User: The target is ribonuclease VapC from Thermococcaceae.
Target sequence: MGGVAVVDTNVLLYSVNRSSERYEEARDIINSLDRIVLPTIVVYEFVWNLAVAGASPQEAERTLSKILLNERVALADDRGYLLSAFELFGNLGLKHYNDSVILAIAKEVGTLASYDKKLRNRARKVGIKTIPEVLE
Starting minibinder: QAESPEERAEFAELLAKLLEMSEGDEEMRRLLRELGAATPAERRASLQDMIRSMDNFLSEEEEEQQ

Model: All structures and binding effects discussed here are computed predictions rather than measurements.

User: What does M50E do to the binder?

Model: Predicted binding is reduced, so the starting sequence remains the working design. Met50, in the binder's third helix, rests against target Val16. The variant cannot be placed reliably, but a charged glutamate is probably costly to bury beside that nonpolar side chain.

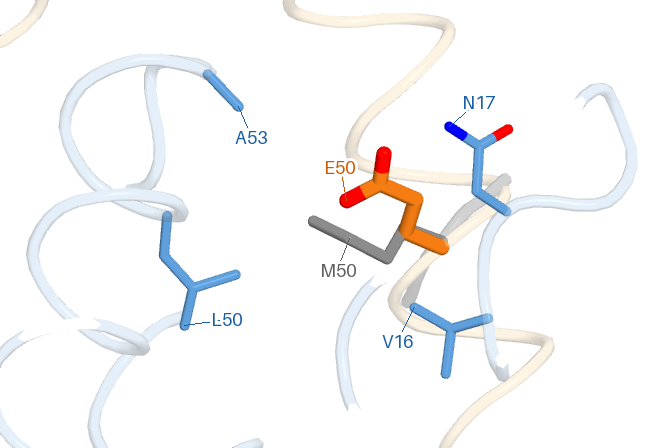
M50E near target Val16 and Leu50, with the old side chain gray, the new one orange and target residues blue. Dashes in these pictures mark polar contacts in a single prediction; the description keeps to bonds found in a majority of the models.

User: What about M21Y/E27K/M50A?

Model: Predicted binding is greatly reduced. In the working design, Met21 touches target Glu45 and Trp48, while Glu27 lies against target Tyr14 and hydrogen-bonds to Ser20 and the Glu21 backbone. Lysine cannot accept those bonds, and alanine at binder position 50 would cover less of Val16. With no dependable pose, the three effects cannot be separated.

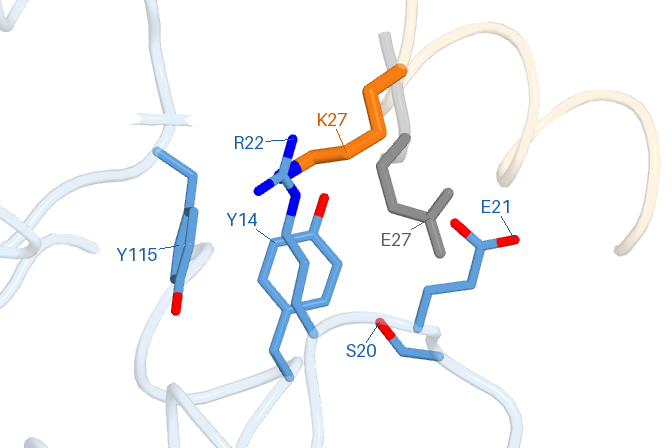
E27K overlaid on the earlier pose, near target Tyr14, Ser20 and Glu21.

User: And E60N, in the fourth helix?

Model: Predicted binding is essentially unchanged, and the mutation is not kept. Neither residue contacts the target consistently, which probably makes the charge dispensable. Binder Leu58 adds a backbone hydrogen bond to target Asn70, without apparent benefit.

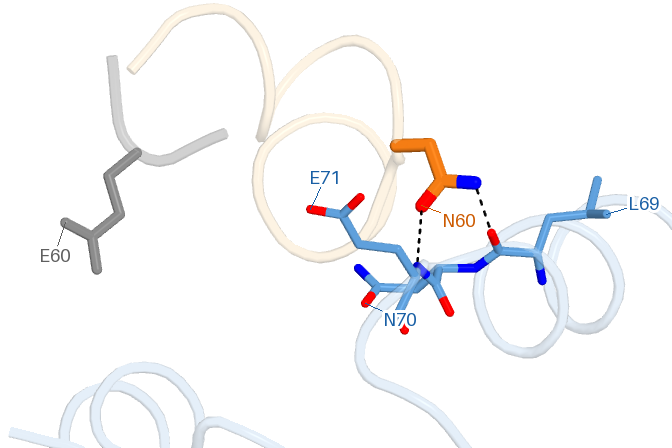
E60N near target Leu69, Asn70 and Glu71, with the old binder overlaid on the new pose.

User: How does L14V/R43Y/M54E fare?

Model: It greatly reduces predicted binding and leaves the pose uncertain. Binder Leu14 normally meets target Val52, and Arg43 only grazes Val52 and Ala53. Met54 nestles among target Val16, Phe46, Thr63 and Ile67. A charge in that largely hydrophobic pocket is a plausible cause, though the other mutations may contribute.

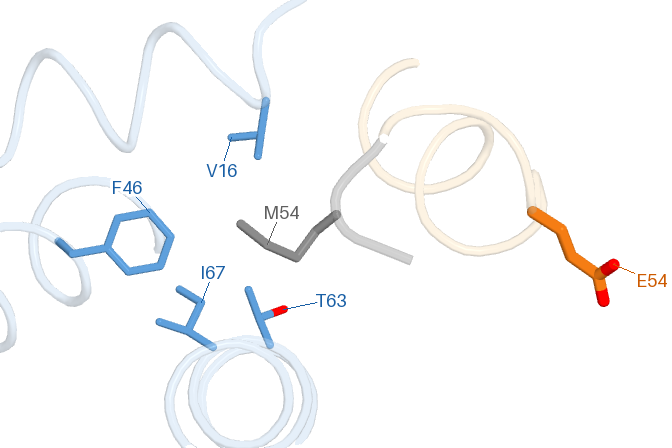
M54E overlaid on the earlier pose, among target Val16, Phe46, Thr63 and Ile67.

User: What happens with E63L?

Model: Predicted binding stays about the same, as neither glutamate nor leucine makes a lasting target contact from this spot in the fourth helix. The working design keeps Glu63.

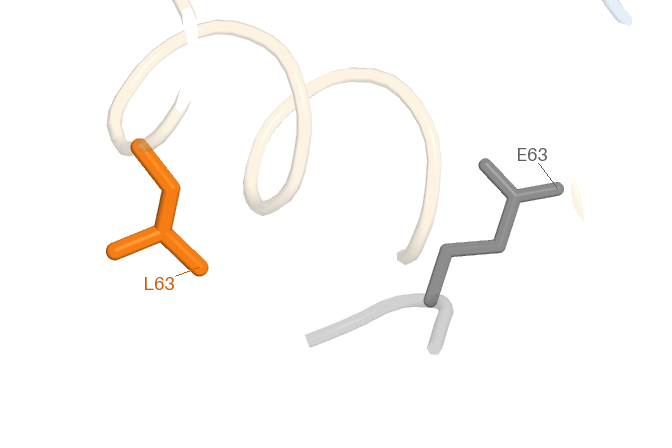
E63L with the old binder overlaid on the new pose and no target residue near enough to draw.

User: What about M50I?

Model: This variant leaves predicted binding about unchanged and is not adopted. Isoleucine sits against target Val16 just as methionine does. Together with M50E, this suggests that nonpolar character matters here more than methionine's exact shape.

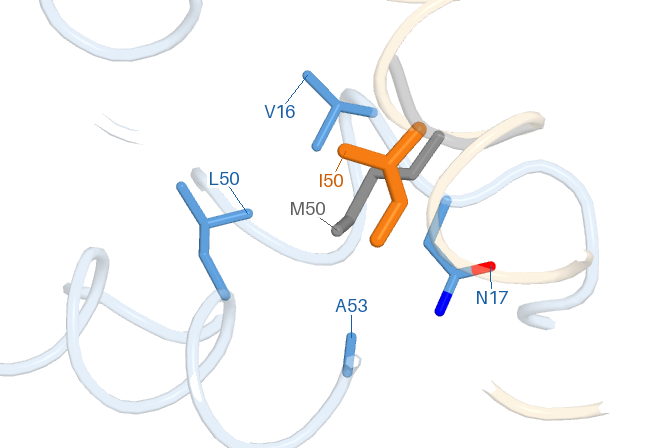
M50I near target Val16, Leu50 and Ala53.

User: And L47M/F57D/E60D?

Model: Predicted binding is reduced. In the working design, Leu47 lies against target Ala53 and Ala55, Phe57 meets target Ile30, and Glu60 has no regular partner. The new contacts are uncertain, but trading an aromatic ring for a small charged group beside Ile30 looks the most disruptive change.

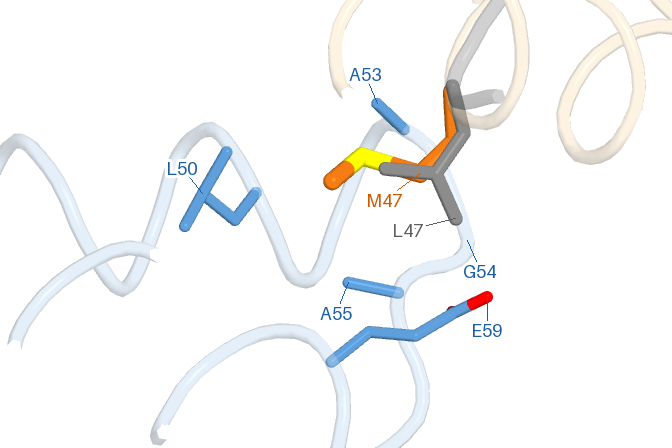
L47M near target Leu50, Ala53 and Ala55.

User: What does L18M/L31W/M50L give?

Model: Reduced predicted binding, with no reliable placement. Binder Leu18 ordinarily fits against target Trp48, Asn49 and Val52, Leu31 against Tyr14 and Ser20, and Met50 against Val16. All the replacements are hydrophobic, so shape may be the problem, perhaps the bulk of tryptophan.

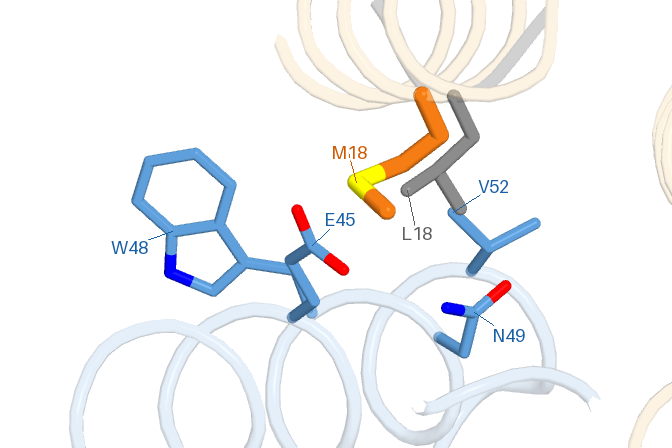
L18M near target Trp48, Asn49 and Val52.

User: What about S22N?

Model: Predicted binding is improved, and this becomes the working design. Ser22, at the end of the first helix, has no stable target contact, whereas asparagine hydrogen-bonds to target Asn10. Its longer amide side chain probably supplies the necessary reach. Binder Leu58 also settles against target Ile30.

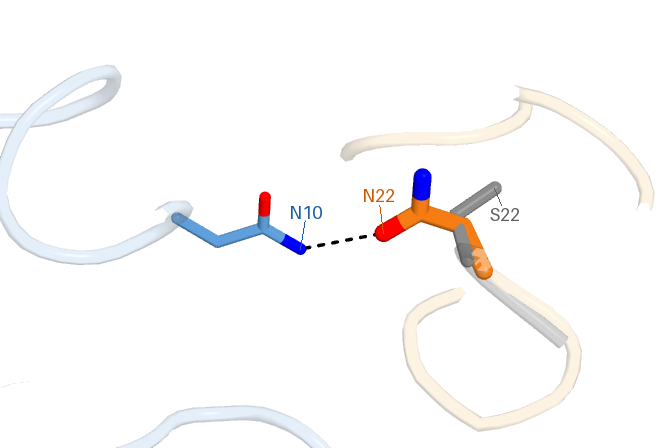
S22N beside target Asn10.

User: How does R44K/D55N/F57L compare with that?

Model: Predicted binding is about unchanged, so these mutations are not carried forward. Lys44 preserves arginine's salt bridge to target Glu59. Asn55 still touches target Lys66 but gives up aspartate's salt bridge. Leu57 keeps the contact with target Ile30, exchanging Leu12 for Arg27. Nearby, binder Ser53 and Asn56 gain hydrogen bonds to Arg27, and Leu58 shifts from Ile30 and Asn70 to Ile67. Gains and losses may cancel.

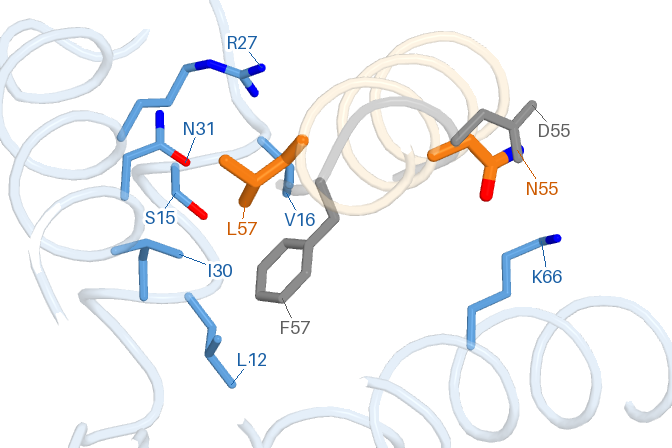
F57L and D55N near target Leu12, Arg27, Ile30 and Lys66.

User: And G24K/L31N/M54L?

Model: Predicted binding is sharply reduced, and no trustworthy pose emerges. Binder Gly24 forms a backbone hydrogen bond with target Lys117, and lysine might distort this loop or repel nearby positive charges. Asn31 would put a polar group against target Tyr14, while branched Leu54 may fit the Val16 pocket less well than flexible methionine. Any of these could be responsible.

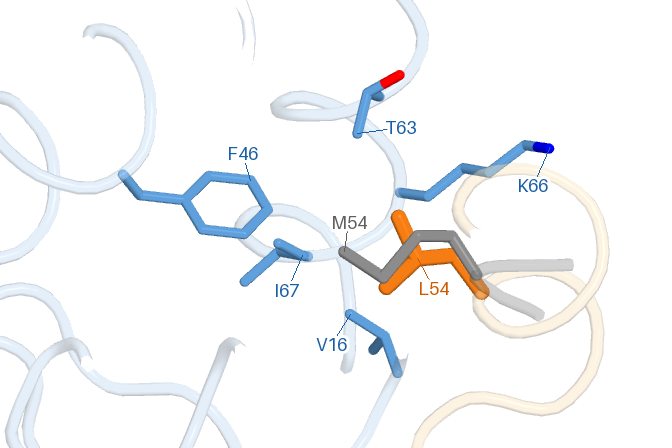
M54L among target Val16, Phe46, Thr63 and Ile67.

User: What does L58E do?

Model: It reduces predicted binding. Leu58, in the loop after the third helix, leans on target Ile30 and Asn70, but glutamate only brushes Asn70. Binder Asn22 also loses its bond to target Asn10, and Glu27 its packing against Glu21. Removing a hydrophobic contact here may loosen the wider interface.

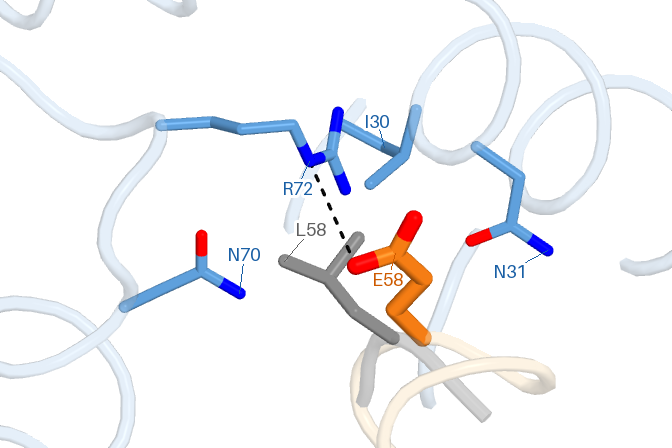
L58E near target Ile30 and Asn70.

User: What about E23A/D25S/L32V?

Model: Predicted binding is greatly reduced. Binder Glu23 forms a salt bridge with target Lys118, and Asp25 hydrogen-bonds to Asn10 and Tyr14 while lying against Tyr115. Leu32 has no persistent contact. The variant's pose is unresolved, but losing both acidic loop residues is the likeliest explanation, since alanine cannot pair with lysine and serine has less reach than aspartate.

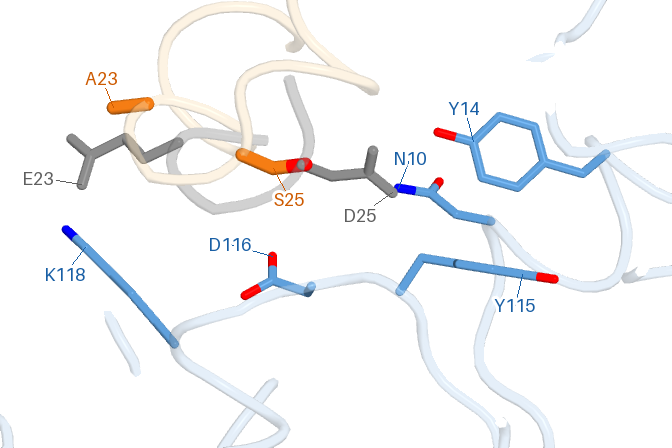
D25S and E23A overlaid on the earlier pose, near target Asn10, Tyr14, Tyr115 and Lys118.

User: And R30N/D49E/F57Y?

Model: Here predicted binding is reduced. Asn30 loses arginine's faint contact with target Ser19 and Glu21, and Glu49 just reaches target Arg18. Tyr57 keeps Ile30, leaves Leu12, meets Val16 and Arg27, and hydrogen-bonds to Ser15. Binder Leu58 gains target Ile67, while Leu47 loses Gly54. These contacts do not clearly explain the decline.

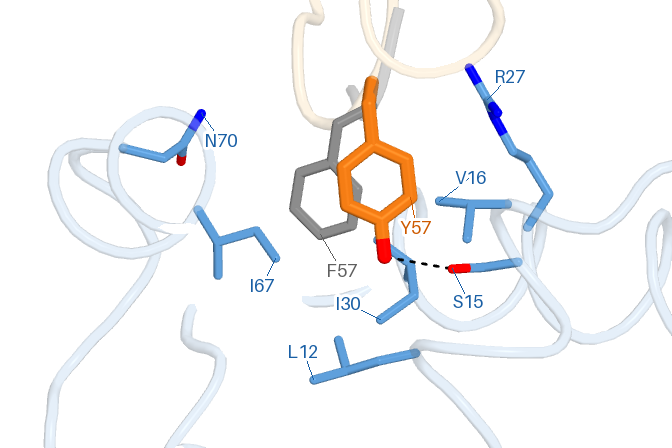
F57Y near target Ser15, Val16, Arg27 and Ile30.

User: How about F11M/L15N/R44F?

Model: Predicted binding is reduced. Met11 retains phenylalanine's contact with target Val52, and Asn15 meets it more closely than leucine does. Phe44, however, loses the salt bridge to target Glu59 and finds no replacement. Binder Leu35 gains target Ala53, but the Asn22 bond to Asn10 and the Leu47 contact with Gly54 disappear. The missing charge pair may matter, although it is not isolated.

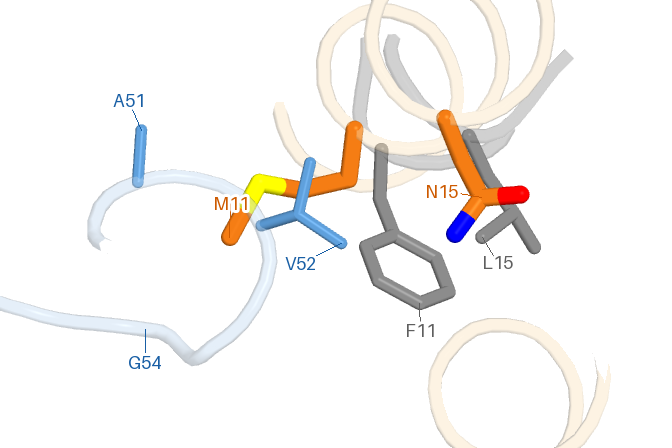
F11M and L15N near target Ala51, Val52 and Gly54.

User: What happens with K17Y/L35A/E63R?

Model: Predicted binding is greatly improved, making this the working design. Tyr17 replaces lysine against target Trp48, pairing aromatic rings, while Ala35 gives up most of leucine's contact with Val52. Unlike glutamate, Arg63 engages the target, forming a salt bridge with Asp34 and hydrogen bonds to the Asn31 and Leu33 backbones, despite the like charge of nearby Arg72.

Elsewhere, binder Glu23 gains a salt bridge to target Lys95, and Ser53 adds contacts with Arg18 and Arg27. The Asn22 bond to Asn10 and the Leu47 contact with Gly54 are lost. Arginine's reach and charge could explain why it finds partners where leucine does not, but no single mutation can be credited.

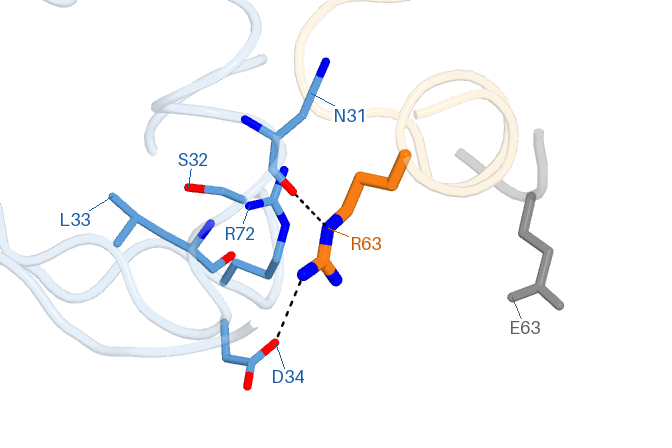
E63R near target Asn31, Leu33, Asp34 and Arg72, with the old binder overlaid on the new pose.

User: Which design is best overall?

Model: The one carrying K17Y/S22N/L35A/E63R. Its predicted binding is greatly improved over the start, and its interface is modelled with confidence.
Final sequence: QAESPEERAEFAELLAYLLEMNEGDEEMRRLLREAGAATPAERRASLQDMIRSMDNFLSEEEREQQ

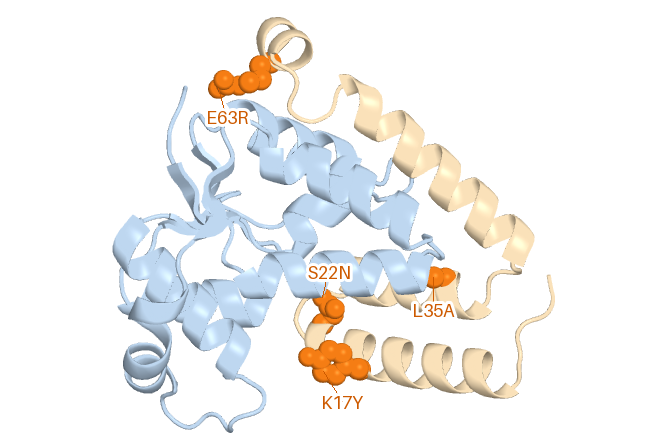
The final complex, with the target pale blue, the binder pale orange and side chains that differ from the start as orange spheres.

User: What does this target want from a binder?

Model: The predictions favor hydrophobic coverage joined by well-placed polar contacts. Binder Phe11, Leu14, Tyr17 and Leu18 cover target Trp48 and Val52, and Met28 and Leu31 cover Tyr14. Met50, Met54, Phe57 and Leu58 span the patch around target Val16, Ile30 and Ile67, with isoleucine tolerated at binder position 50.

Between the first two helices, the favored pattern is acidic Glu23 facing target Lys95 and Lys118, Gly24 bonding to the Lys117 backbone, and Asp25 and Glu27 bonding to Asn10, Tyr14 and Ser20. Asparagine at binder position 22 helps on its own, though its bond to Asn10 does not persist. Positive side chains appear to suit binder position 44, opposite target Glu59, and position 63, opposite Asp34.

The clearest thing to avoid is glutamate at binder position 50 or 58, each of which reduces predicted binding by itself. Combined mutations also argue, less directly, against replacing Met54, putting a charge at position 57, enlarging Leu31 or making it polar, and removing the acidic residues at 23, 25 and 27.